# Fitting a nanobody to lysozyme

How does a protein grip a surface that is mostly polar? This site on lysozyme mixes charged side chains and loop backbone with a few valines and a tyrosine. Polar groups must give up water to meet a partner, so each needs a well-placed hydrogen bond in return, while nonpolar patches need a close fit.

Target lysozyme: MAKELILDVSHHQDPNNFNWAKLKDEIDLILIRVQYGSNTIDRQYKKFVELAEKHKIPFGHYAYGVFVSSKDAVVEANNFLKRGDSEATVWILDVESDTIESCKNSPLGEASQAFIDTLSKAGKKTGFYYEHLILENMV

Starting nanobody: DVQLQESGGGLVQAGGSLRLSCAASGSISDLELMGWWRQAPGKEREFVARISSQGFTELADSVKGRFTISIDSAENTLALQMNRLKPEDTAVYYCFAKDEGKYWGQGTQVTVSS

Here is the predicted structure of the unmutated complex.
Amino acid sequence: MAKELILDVSHHQDPNNFNWAKLKDEIDLILIRVQYGSNTIDRQYKKFVELAEKHKIPFGHYAYGVFVSSKDAVVEANNFLKRGDSEATVWILDVESDTIESCKNSPLGEASQAFIDTLSKAGKKTGFYYEHLILENMV
Amino acid sequence: DVQLQESGGGLVQAGGSLRLSCAASGSISDLELMGWWRQAPGKEREFVARISSQGFTELADSVKGRFTISIDSAENTLALQMNRLKPEDTAVYYCFAKDEGKYWGQGTQVTVSS
């Protein structure tokens, strides 16, 4: 198994501030945020996709989850599928503090799985991005 | 920066009803999550109800079946319908809204007398 170097980006980074030629040599995947919840589209993601494609850097997508239930998570996953670039090699649900809070009164594990299942049913290679804090609150 | 203003609080007898409203300074259609929290004297602020941008709702167990949360897009307001009120519902009720930031209203007092 090869070790993978993954760089995750969102609107918090300016795509024009990267040395893209050097990145091609240094990383295996750039993971580009498409959305925060259902209504907030990341304003930089199309530019990141454009530059990754120009420099032939493999890329994936992630969505920061902000859902209150399994049904909400399915709708949010469908938003993600509609918005993301079809050339993305992997589609990741990012579960962080705002996800835990929004889903505090529903089983977070079931809602997160419903999100992932939605992506899988659409034929996407999926994954789960997770921080240590989230482990303590997942059901 | 979103500004939130609650209204509709007051004094009500146990078993009565109140309807709280929360007006937002910007379009509520741009927000990710809206809800209500409450704080009784000497207690921490506690969750009451939330509604996602897609219209899905969650309520605290203590208010399920009695409270209903909704959005009025035409009025650009969030509402909390409170029925079968109990003295235990006495608190300051805060409107909450979220995008990548968090926003709170000033609060409206609800007092339920025995």

Residues are numbered sequentially along each chain, not by an antibody scheme. All structures and effects on binding are computed, and none has been tested experimentally. Every mutation is made in the nanobody, and each mutant is built from and compared with the best design so far, the incumbent.

## 1. E32D

Glu32 in CDR1 lies against the target's Tyr36–Asn39 stretch and Val66, bonds to the backbone of Ser38, Asn39 and Thr40, and sits near the like-charged Glu76. What does a shorter acid do?

Result: Predicted binding is about unchanged. Asp32 keeps the backbone bonds, adds one to Thr40 and stands clear of Glu76, but leaves Gly37 and Val66. The binder's Arg50 also loses a backbone bond to the target's Glu101, so the effects may cancel.

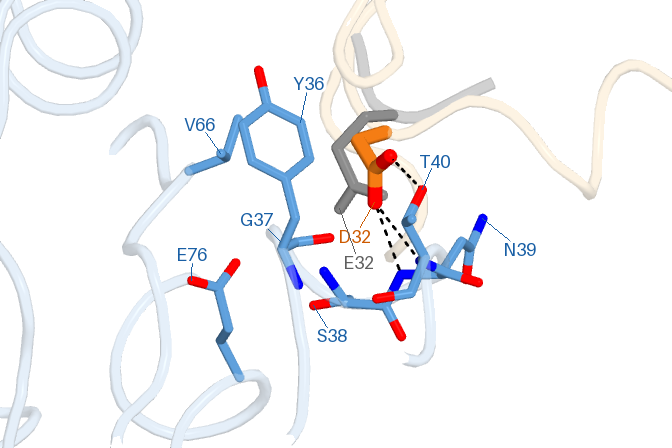
E32D beside target Tyr36–Thr40, Val66 and Glu76, with the old side chain gray, the new one orange and the target blue. Here and below, any dashes link polar atoms that lie close in one sampled model; a bond that most other predictions lack is treated as absent in the text.

## 2. F56V

Phe56 in CDR2 covers the target's Lys71, Asp72 and Val75. Can a smaller hydrophobe do that job?

Result: The predicted loss is large, and the mutant cannot be placed reliably on the target. Valine probably lacks the reach and breadth to cover this helical surface.

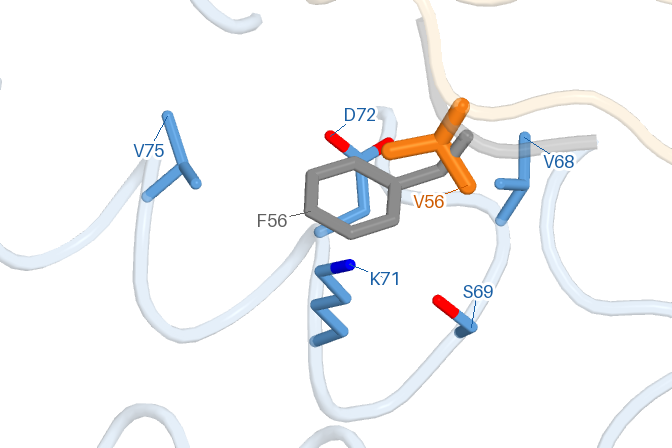
F56V with target Val68, Lys71, Asp72 and Val75.

## 3. E32N and E58D

Glu32 holds the target's Ser38–Thr40 backbone, while Glu58 in CDR2 touches its Val68 and Asn105 and bonds to Ser106. What if the first becomes an amide and the second shrinks?

Result: A predicted gain makes this the incumbent. Asn32 bonds to Thr40 and the backbone of Ser38 and Asn39, with no charge to oppose Glu76. Asp58 retains only Asn105. The binder's Ser53 gains a bond to Asn39, while its Lys98 loses one to Tyr36. Relieved repulsion may help, but the mutations arrive together and neither can claim the credit.

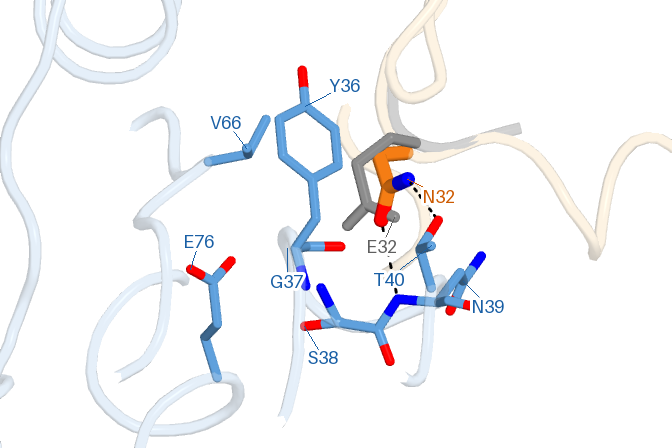
E32N with target Tyr36–Thr40, Val66 and Glu76.

## 4. S53K

Ser53 in CDR2 touches the target's Asn39 and hydrogen-bonds to it. How does a long, positive side chain fare here?

Result: The model predicts a loss. Lys53 still touches Asn39 but forms no bond, and the binder's Gln54 slips off the target's Ser38. Lysine seems too long for this close approach.

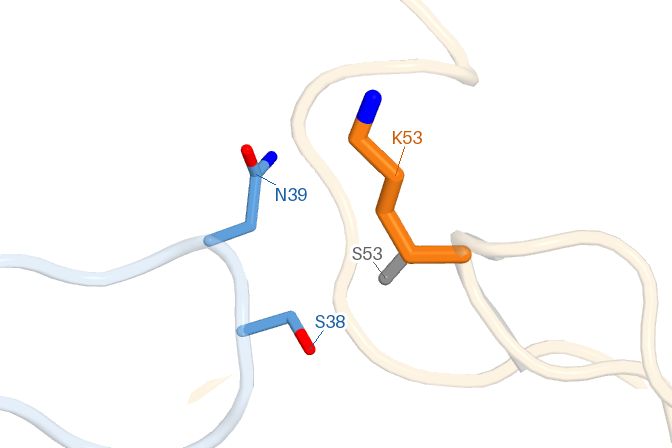
S53K with target Ser38 and Asn39.

## 5. D30F and F56M

Asp30 in CDR1 only grazes the target's Asn39 and Thr40, while Phe56 spans Lys71, Asp72 and Val75. What follows from adding a ring at the first and putting a flexible chain at the second?

Result: This brings a large predicted loss. Phe30 remains peripheral, and Met56 keeps Lys71 and Asp72 but misses Val75. The lost ring is the likelier cause, given F56V, although Phe30 may contribute.

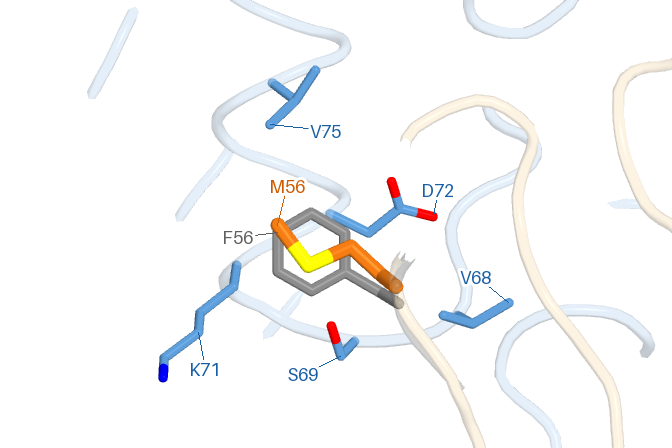
F56M with target Val68, Lys71, Asp72 and Val75.

## 6. N32Y

Asn32 nestles against the target's Tyr36 and Asn39, bonding along Ser38–Thr40. What about tyrosine, with its ring and hydroxyl?

Result: The outcome is a predicted loss. Tyr32 makes hydrogen bonds of its own and reaches Val66, and the binder's Gln54 gains a bond to Asn39. However, the binder's Leu31 and Asp99 lose their backbone bonds, and its Glu100 loses a salt bridge to the target's Arg33. The bulky ring probably displaces neighboring contacts.

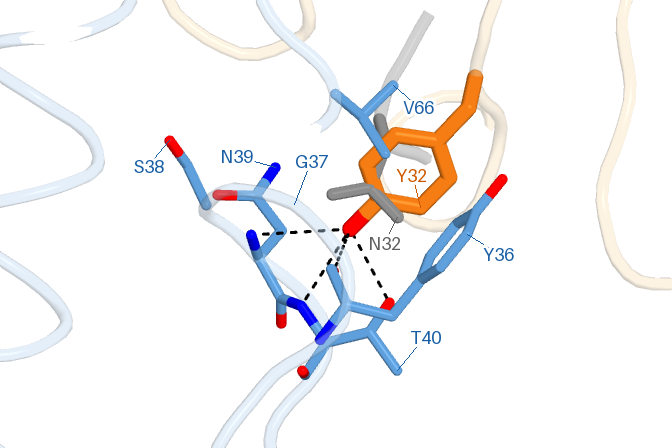
N32Y with target Tyr36–Thr40 and Val66.

## 7. S52H and Q54N

In CDR2, Ser52 touches the target's Val68 and bonds to Asp72, while Gln54 lies against Ser38 and Val75. What happens when one grows and the other shortens?

Result: A large loss is predicted, with no dependable binding geometry. Histidine may crowd the space beside Asp72, or asparagine may fall short of its partners; this mutant cannot separate the two.

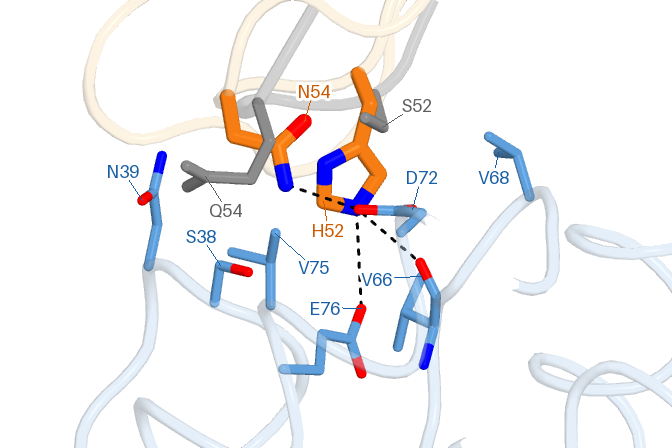
S52H and Q54N with target Ser38, Val68, Asp72 and Val75.

## 8. N32L and S53N

Asn32 and Ser53 both hydrogen-bond to the target's Asn39. How do a hydrophobe at 32 and an amide at 53 compare?

Result: The pair gives a large predicted loss. Leu32 touches Tyr36, Gly37 and Val66 but cannot bond through its side chain. Asn53 bonds to Ser38 and Asn39, and the binder's Lys98 regains Tyr36, yet its Leu31, Ser52 and Glu100 each lose a hydrogen bond. Leucine plausibly leaves the target's backbone unsatisfied, though Asn53 may share the blame.

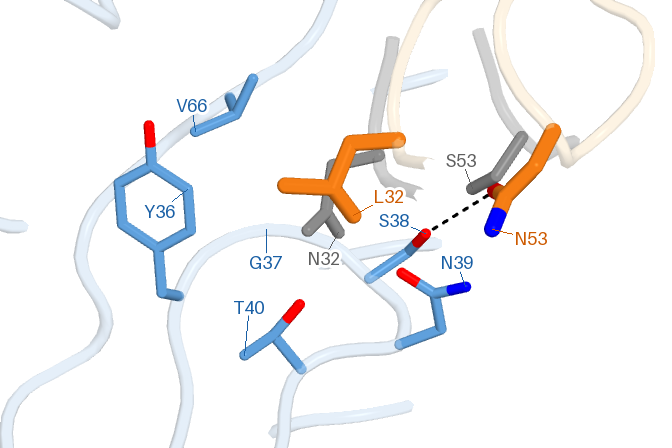
N32L and S53N with target Tyr36–Thr40 and Val66.

## 9. N32D

Asn32 offers the target's Ser38–Thr40 both a hydrogen-bond donor and an acceptor. Does it matter if it becomes an acid of the same size?

Result: No clear predicted change follows. Asp32 bonds to Asn39 and Thr40, though the binder's Ser53 lets go of Asn39. Short, polar shape seems to matter more than neutrality. Since Asp32 only matched the start when paired with Glu58, Asp58 may have contributed to the earlier gain.

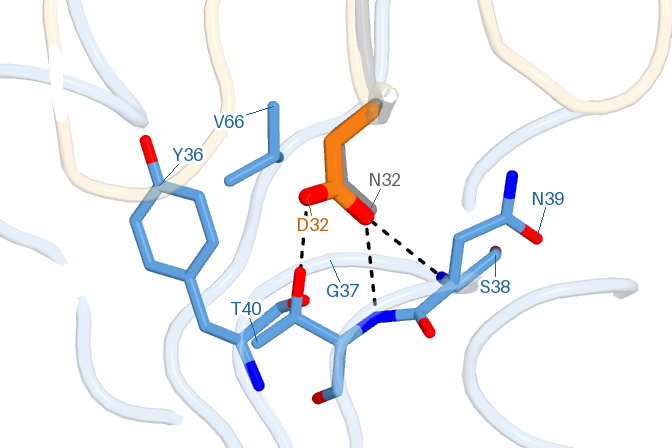
N32D with target Tyr36–Thr40 and Val66.

## 10. S52D and F56G

Ser52 bonds to the target's Asp72, and Phe56 lies across that same residue, Lys71 and Val75. What if the first turns acidic and the second gives up its side chain?

Result: No credible complex emerges, and the predicted loss is large. Asp52 would face a like charge, while Gly56 would leave the helix uncovered. Either could be enough.

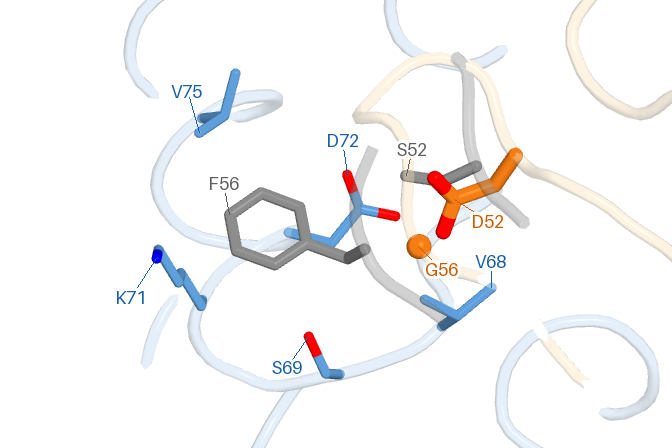
S52D and F56G with target Val68, Lys71, Asp72 and Val75.

## 11. D30N and F56Y

Asp30 skims the target's Asn39 and Thr40, and Phe56 rests on Lys71, Asp72 and Val75. What comes of removing the charge and adding a hydroxyl to the ring?

Result: Predicted binding holds level. Asn30 stays marginal, and Tyr56 covers the same residues as phenylalanine. Of the replacements tried at 56, only this aromatic one appears in a mutant that keeps pace, suggesting that the ring is what counts.

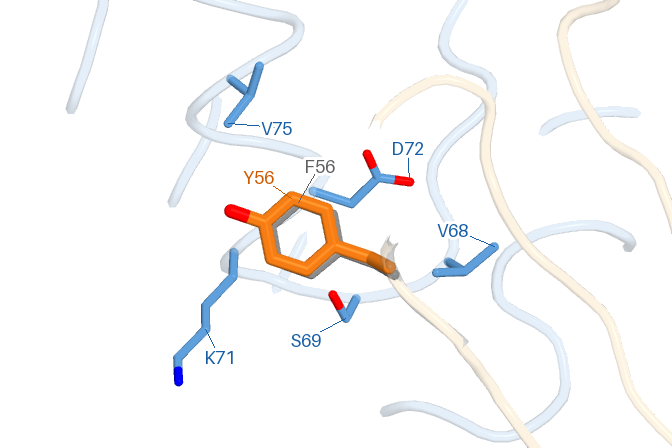
F56Y with target Val68, Lys71, Asp72 and Val75.

## 12. L31F

Leu31 in CDR1 bonds through its backbone to the target's Asn39. Does a larger side chain alter anything?

Result: The prediction hardly moves. Phe31 keeps the bond and adds no contact, as suits a position that works through its main chain.

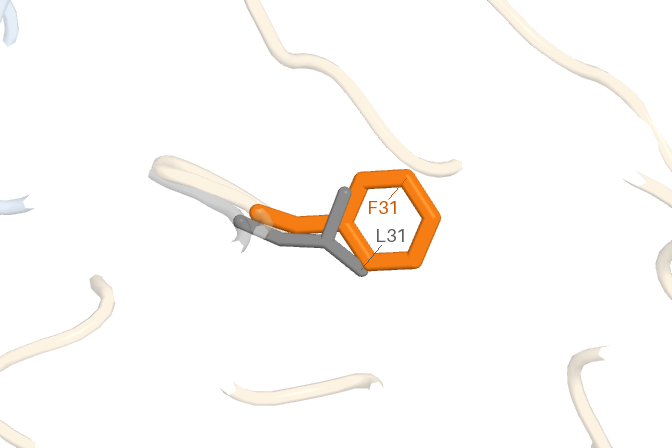
L31F, with no target residue near enough to draw.

## 13. D99T

Asp99 in CDR3 makes a backbone hydrogen bond to the target's Tyr36. What does a neutral, branched residue do here?

Result: Neither gain nor loss is predicted. Thr99 makes the same bond, so the acid appears dispensable.

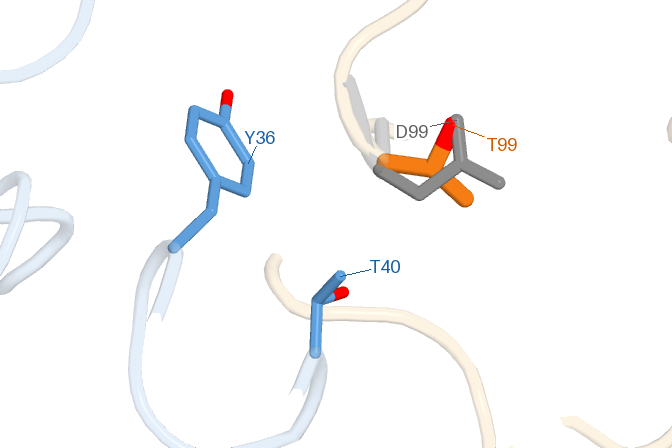
D99T with target Tyr36 and Thr40.

## 14. T57S

Thr57 in CDR2 makes only glancing contact with the target's Val68. Does its methyl group matter?

Result: The mutant ties with the incumbent in predicted binding. Ser57 is equally peripheral, and a bond from the binder's Arg50 to the target's Asn105 appears without evident benefit.

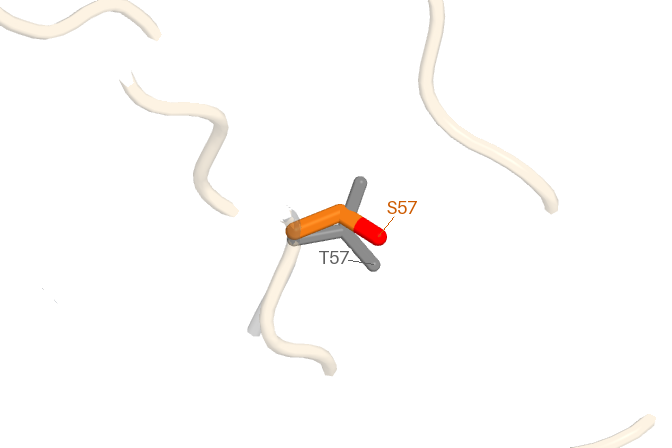
T57S, with no target residue close enough to show.

## 15. D58S and K98W

Asp58 touches the target's Asn105, and Lys98 in CDR3 forms a salt bridge with the target's Asp98. What if they become a small alcohol and a large aromatic?

Result: The predicted effect is roughly neutral. Ser58 largely withdraws, while Trp98 spreads over the target's Val66, Asp98, Glu101 and Ser102. The binder's Lys102 takes over the salt bridge, and its Arg50 bonds to Asn105. These contacts may offset what is surrendered.

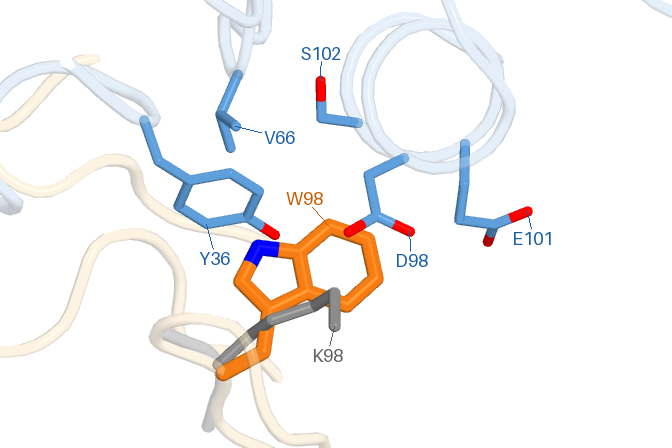
K98W with target Tyr36, Val66, Asp98, Glu101 and Ser102.

## 16. S53G

Ser53 sits against the target's Asn39 and hydrogen-bonds to it. What happens with no side chain at all?

Result: The model predicts a gain, and this mutant becomes the incumbent. Gly53 bonds to Asn39 through its backbone, perhaps because glycine lets the loop approach more comfortably. The binder's Arg50 bonds to Asn105 too, but that also occurs in neutral mutants and is unlikely to explain the gain alone.

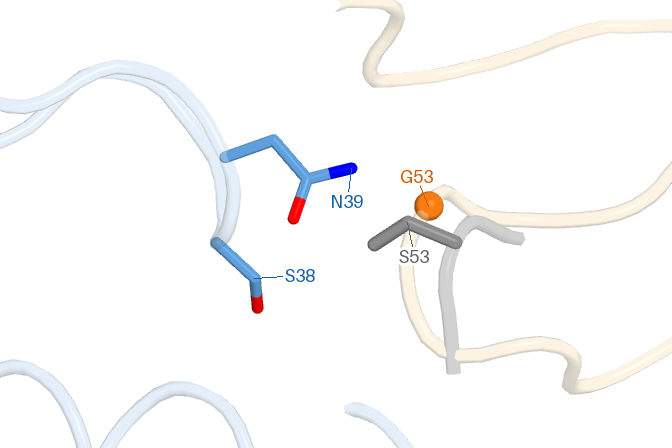
S53G with target Ser38 and Asn39.

## What this target asks of a binder

The best design carries E32N, S53G and E58D. It shows a large predicted gain over the start, with a confidently modeled interface.

Final nanobody: DVQLQESGGGLVQAGGSLRLSCAASGSISDLNLMGWWRQAPGKEREFVARISGQGFTDLADSVKGRFTISIDSAENTLALQMNRLKPEDTAVYYCFAKDEGKYWGQGTQVTVSS

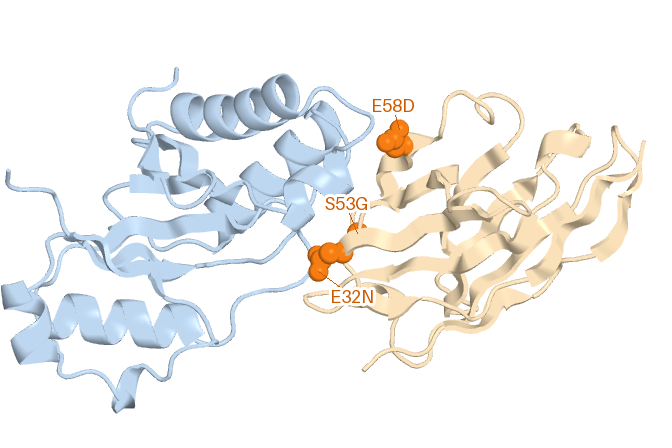
The final complex, with the target pale blue, the binder pale orange and side chains that differ from the start as orange spheres.

At the target's Tyr36–Thr40 loop, the predictions favor compact hydrogen-bonding partners: asparagine or aspartate at binder position 32 and glycine at 53. Binder positions 29, 31 and 99 contribute backbone bonds, and the latter two tolerate the substitutions tried.

At the target's Lys71, Asp72 and Val75, they favor an aromatic ring at binder position 56. Ser52 and Gln54 are worth retaining beside it, though neither is varied alone.

The binder's Arg50 and Asp58 meet the target's Asn105. In CDR3, Glu100 pairs with the target's Arg33 and His11, and Lys98 with its Asp98, although a mutant with Trp98 and Ser58 does about as well.

The predictions argue against tyrosine at 32, lysine at 53 and valine at 56. With less certainty, because the evidence comes from paired mutations, they also disfavor leucine at 32, other nonaromatic residues at 56, and bulk or negative charge at 52.